# Mutating an antibody Fv against YjbR

The target is the YjbR protein from Pseudonocardiaceae.

Target sequence: MPPSRIGPFPRSPQWNPGAKGARRCPRPTGAPAIVSVVHGRMSAMGVSANALQAMIDGLADVRSESVRDYTAFSVHGTRFGYHWPRTATVGLKQTLSEQAALVAERPEVFEVQFTAGGFGWVVVHLEGIDADEFEELLYEAWRLSAPGELAEAHPFTPAGPR

Starting heavy (HC) and light (LC) chains, each numbered sequentially: VH: QVQLVQSGAEVKKPGSSVKVSCKASGGSIRRLQISWVRQAPGQGLEWMGRIIPRLLSTNYAQKFQGRVTITADESTSTAYMELSSLRSEDTAVYYCASRQTFDTVSSSLRPIWGQGTMVTVSS VL: DIQMTQSPSSLSASVGDRVTITCRASQGIDSYLAWYQQKPGKAPKLLIYDYDKLQTGVPSRFSGSGSGTDFTFTISSLQPEDIATYYCQQYSFFTSTFGGGTKVEIK

All structures and binding outcomes here are predictions, with no experimental measurements behind them.

## CDR-H2 and the light-chain loops

For the HC S57G/LC F94W mutant, in which direction does predicted binding move?

Result: Sharply downward, with no reliable pose. In the starting design, HC S57 (CDR-H2) hydrogen-bonds to target D69 and rests against W84, while LC F94 (CDR-L3) packs against target Y82, W84 and Q113. Glycine removes a hydroxyl and tryptophan may crowd the site, so either could be responsible.

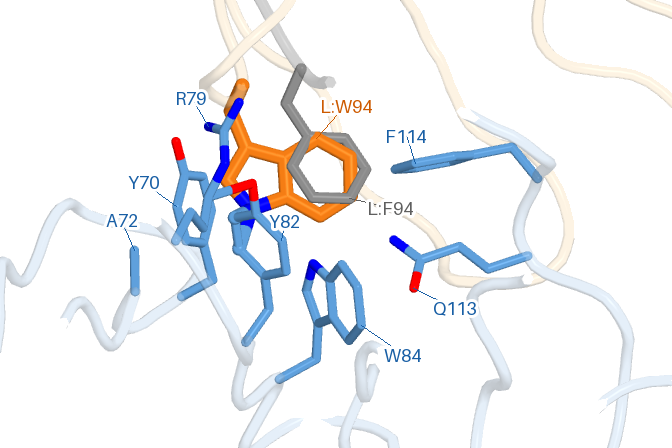
LC F94W near target Y82, W84 and Q113, with the old side chain gray, the new one orange and target residues blue. Each close-up shows one of several predicted models, with close polar atoms joined by dashes; the text goes by what most predictions agree on, which may be fewer bonds.

Does HC L56R/LC D30Y reduce predicted affinity?

Result: Yes, greatly, and the pose becomes uncertain. HC L56 (CDR-H2) lies against target R86 and T87, where an arginine would face a like charge. LC D30 (CDR-L1) only grazes target T78 and K93. Repulsion is plausible, but the two mutations cannot be separated.

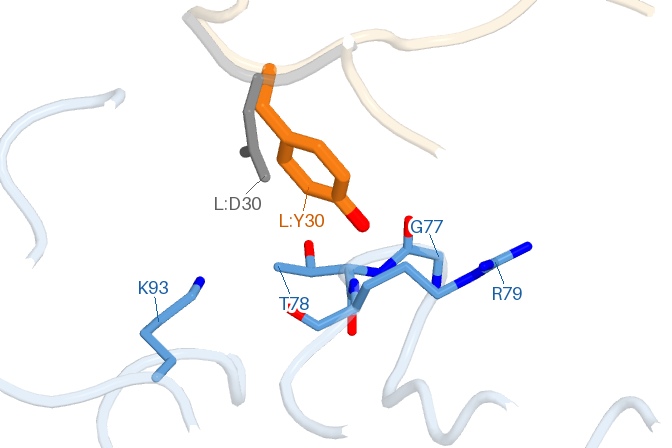
LC D30Y laid onto the earlier pose, near target T78, R79 and K93.

Is HC S57H good or bad for predicted binding?

Result: Very bad. This mutation alone leaves no dependable pose. Serine fits between target D69 and W84, and histidine's ring may be too large there. The starting design remains the running best.

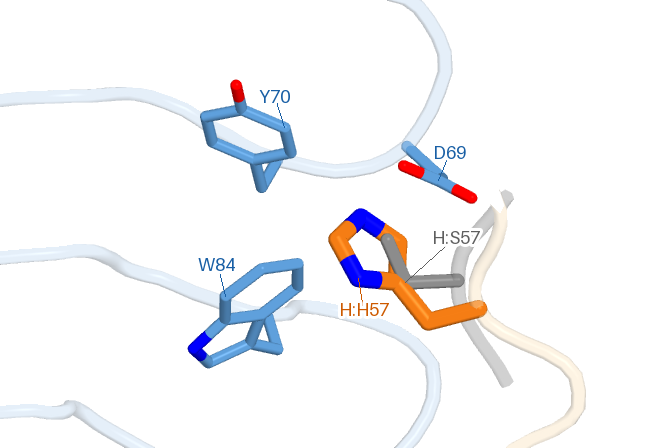
HC S57H laid onto the earlier pose, near target D69, Y70 and W84.

How is predicted binding affected by HC S108E/LC F94M?

Result: Very positively, making this the running best. LC M94 keeps phenylalanine's packing against target Y82 and W84 and reaches Y70 and F114 in place of Q113. Flexible methionine may settle among these rings better than rigid phenylalanine or tryptophan. In CDR-H3, HC position 108 goes from no stable contact to brushing target T115, and HC S106 gains a backbone hydrogen bond to T115. Neither mutation can claim the credit alone.

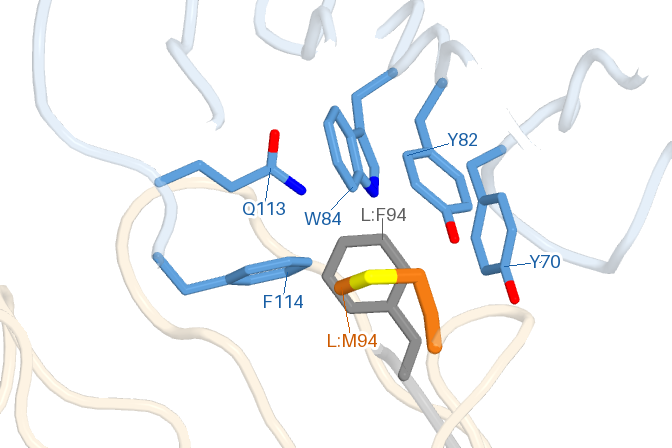
LC F94M among target Y70, Y82, W84, Q113 and F114.

For HC T58Y, which way does predicted binding shift?

Result: Neither way appreciably, so threonine stays. Both residues at this CDR-H2 position hydrogen-bond to target R68 and D69. Tyrosine adds packing against target G7, P8, F9 and R68, but HC S57 loses its bond to D69. The gains and the loss may cancel.

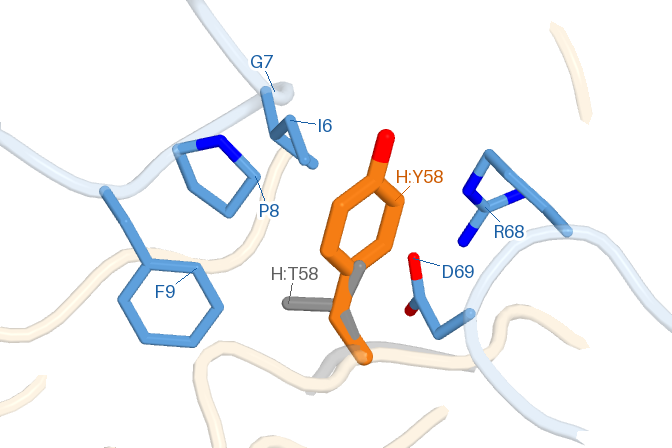
HC T58Y near target P8, F9, R68 and D69, with the old binder laid onto the new pose.

Does LC I29D lower predicted affinity?

Result: No, it raises it, and the mutation joins the running best. This CDR-L1 isoleucine has no lasting target contact, and aspartate merely skims target G77. Elsewhere, HC F102 gains packing on target V112 and LC F93 on target W84, while the bond from HC S106 to target T115 disappears. Aspartate's own contact does not explain the gain, which may be indirect.

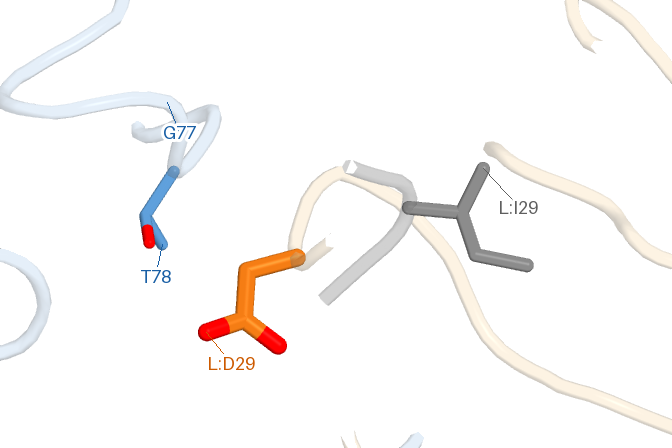
LC I29D beside target G77 and T78.

Is HC L55F/LC D50A expected to be good or bad for binding?

Result: Very bad. HC F55 (CDR-H2) touches target W84 and V123 just as leucine does, but LC A50 (CDR-L2) loses aspartate's packing on target A116 and its hydrogen bond to the G117 backbone. The pose shifts, and HC S57, HC F102 and LC Y32 lose contacts too. The missing polar anchor, the bulkier ring or both could be the cause.

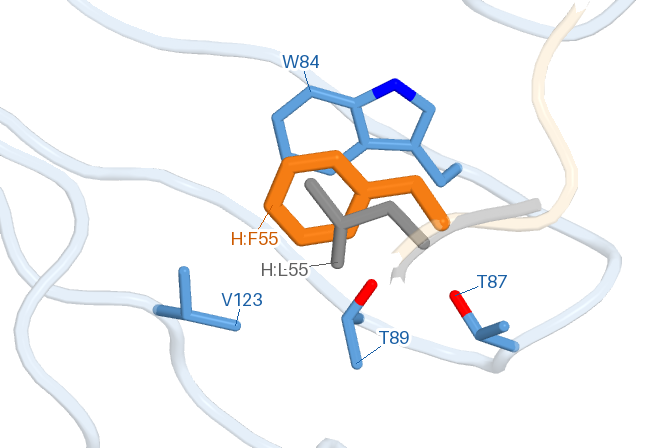
HC L55F near target W84, T87, T89 and V123.

How does LC S92D affect predicted binding?

Result: Positively, and it is carried forward. Serine at this CDR-L3 position hardly reaches target Y82, whereas aspartate forms a salt bridge with target R79. With no other mutation involved, that charge pair is the likely reason.

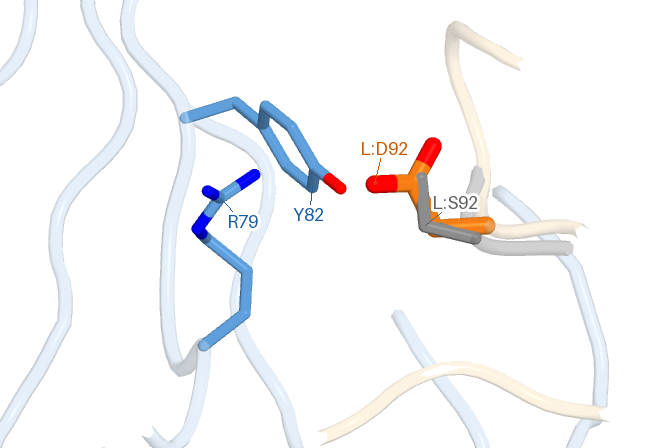
LC S92D beside target R79 and Y82.

## CDR-H3, CDR-L3 and CDR-H1

For HC T104W/LC F93D, what is the direction of any predicted change in binding?

Result: Downward. LC F93 (CDR-L3) packs against target Y82, W84, Q113 and F114. Aspartate hydrogen-bonds to Y82 and Q113 but gives up W84. HC W104 (CDR-H3) packs on target A100 and V103, where threonine only brushes V103 and V112. New contacts elsewhere, including a salt bridge from HC R30 to target E111, do not compensate. Placing a charge among aromatic rings may be costly, though tryptophan could share the blame.

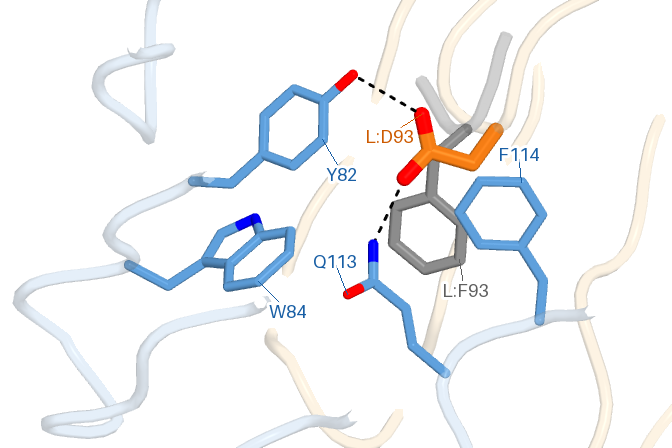
LC F93D among target Y82, W84, Q113 and F114.

Does HC T101S reduce predicted affinity?

Result: No, it leaves it about the same, and threonine is retained. Removing a methyl group in CDR-H3 ends faint contacts with target V112 and Q113, and HC F102 stops packing on V112. These contacts apparently contribute little.

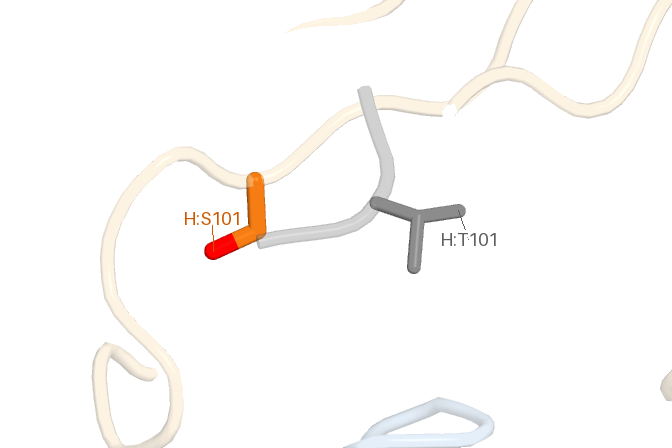
HC T101S, with the old binder laid onto the new pose and no target residue close enough to draw.

Is HC R30N/R31Y good or bad for modelled binding?

Result: Good, and both mutations enter the running best. Neither CDR-H1 arginine holds a steady contact, while HC N30 lightly touches target W15 and HC Y31 target P13. The pose shifts, LC D30 gains a salt bridge with target R79, and HC F102 loses its packing on target V112. The benefit may come from this repositioning, and cannot be assigned to either mutation.

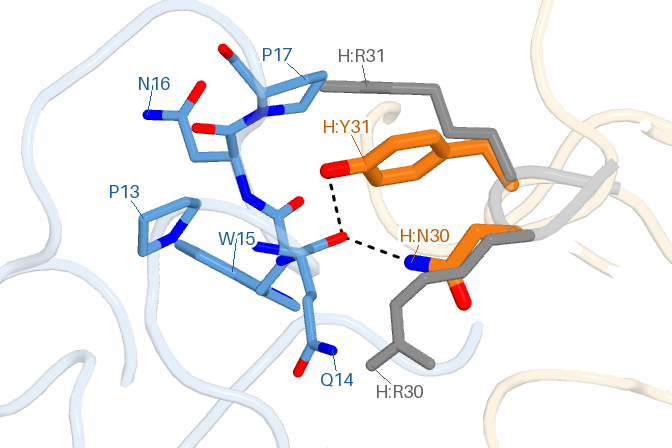
HC R30N/R31Y near target P13 and W15, with the old binder laid onto the new pose.

How is predicted binding affected by HC Y31D/F102W?

Result: Negatively. HC D31 loses tyrosine's slight contact with target P13. In CDR-H3, HC W102 packs on target E111 and V123, which phenylalanine only grazes, but neighboring HC T101 loses a hydrogen bond to the target Q113 backbone. The larger ring may disturb the loop, although the aspartate could also matter.

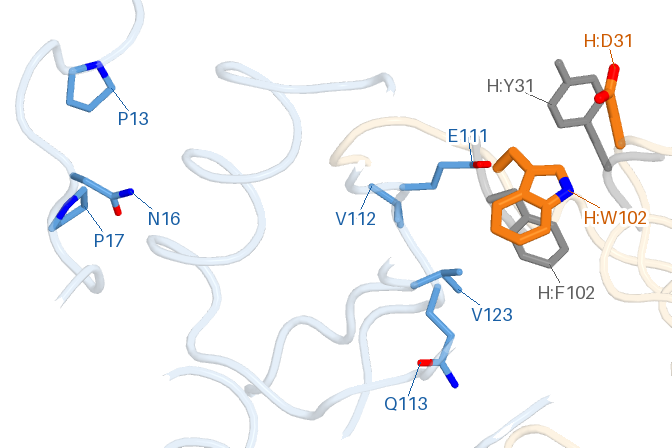
HC Y31D/F102W near target P13, E111, V112, Q113 and V123.

## The heavy-chain loops around target W84 and E111

For HC L55N/S106P, in which direction does predicted binding move?

Result: Steeply downward, with no trustworthy pose. HC L55 covers target W84, a nonpolar contact for which asparagine is poorly suited. HC S106 only brushes target T115, but proline could distort CDR-H3. Either explanation fits.

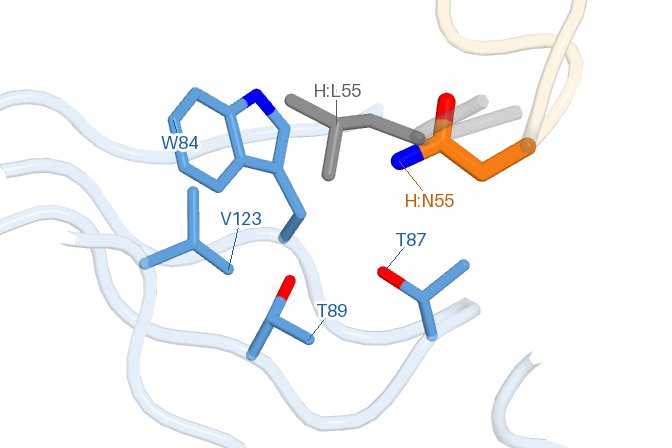
HC L55N laid onto the earlier pose, near target W84, T87, T89 and V123.

Does HC R54E reduce predicted affinity?

Result: Yes, severely, and no convincing pose emerges. HC R54 (CDR-H2) lies against target W15 and forms a salt bridge with target E111. Glutamate probably turns that attraction into repulsion.

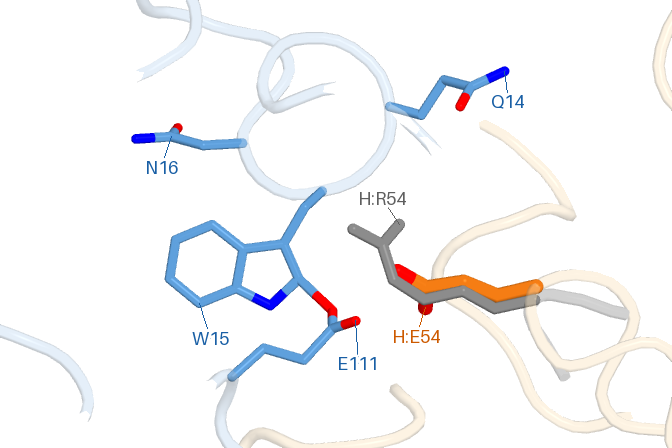
HC R54E laid onto the earlier pose, near target W15 and E111.

Is HC R54Q expected to be good or bad for binding?

Result: Very bad. Glutamine hydrogen-bonds to target E111 but lacks arginine's salt bridge and W15 packing. HC T101 loses its bond to target Q113, and LC D30 its links to target G77 and R79, while HC T104 gains packing on target V112. Since a neutral replacement also does poorly, avoiding repulsion seems insufficient: arginine's charge and reach probably both count.

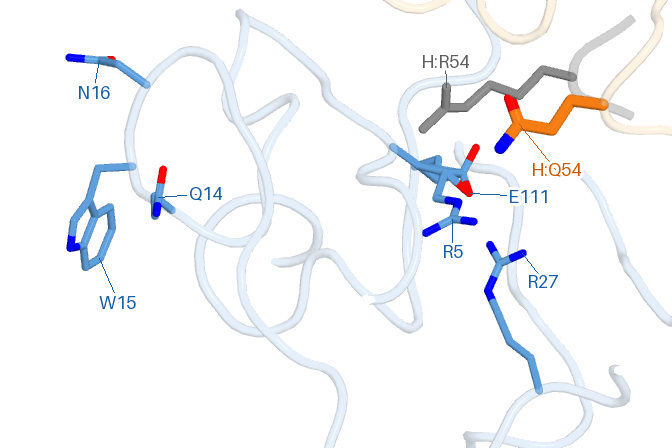
HC R54Q near target W15 and E111.

## What YjbR wants from a binder

The best design overall carries HC R30N/R31Y/S108E and LC I29D/S92D/F94M. It has a confidently modelled interface and is predicted to bind far better than the starting design.

Its sequence: VH: QVQLVQSGAEVKKPGSSVKVSCKASGGSINYLQISWVRQAPGQGLEWMGRIIPRLLSTNYAQKFQGRVTITADESTSTAYMELSSLRSEDTAVYYCASRQTFDTVSSELRPIWGQGTMVTVSS VL: DIQMTQSPSSLSASVGDRVTITCRASQGDDSYLAWYQQKPGKAPKLLIYDYDKLQTGVPSRFSGSGSGTDFTFTISSLQPEDIATYYCQQYDFMTSTFGGGTKVEIK

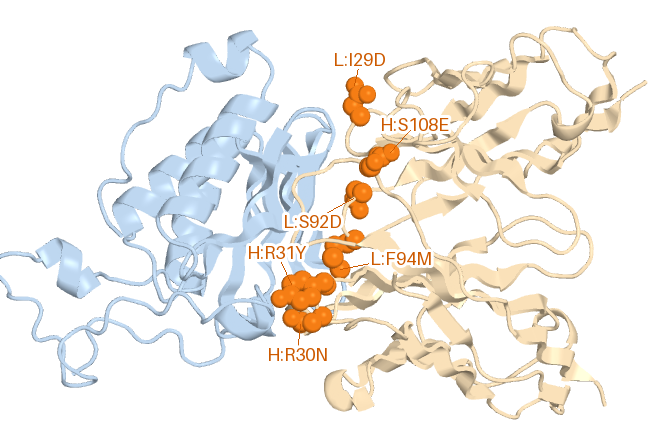
The final complex, with the target pale blue, the binder pale orange and side chains that differ from the start as orange spheres.

The predictions favor nonpolar cover for target Y70, Y82, W84 and F114, supplied by LC F93, LC M94 and HC L55. They also favor complementary charges: arginine at HC 54 for target E111, and aspartate at LC 92 for target R79, which LC D30 also engages.

Around these, the favored design keeps serine at HC 57 for target D69, threonine or tyrosine at HC 58 for target R68 and D69, leucine at HC 56 against target R86 and T87, and aspartate at LC 50 for the target G117 backbone. Aspartate at LC 29 and the HC N30/Y31 pair appear to help indirectly.

The clearest things to avoid are replacing HC R54 with an acidic or neutral residue and putting a ring at HC 57. Paired mutations suggest further caution with polar residues at HC 55 or LC 93, extra bulk at HC 55 or LC 94, positive charge at HC 56, and removal of LC D50. Added contacts alone do not reliably improve predicted binding.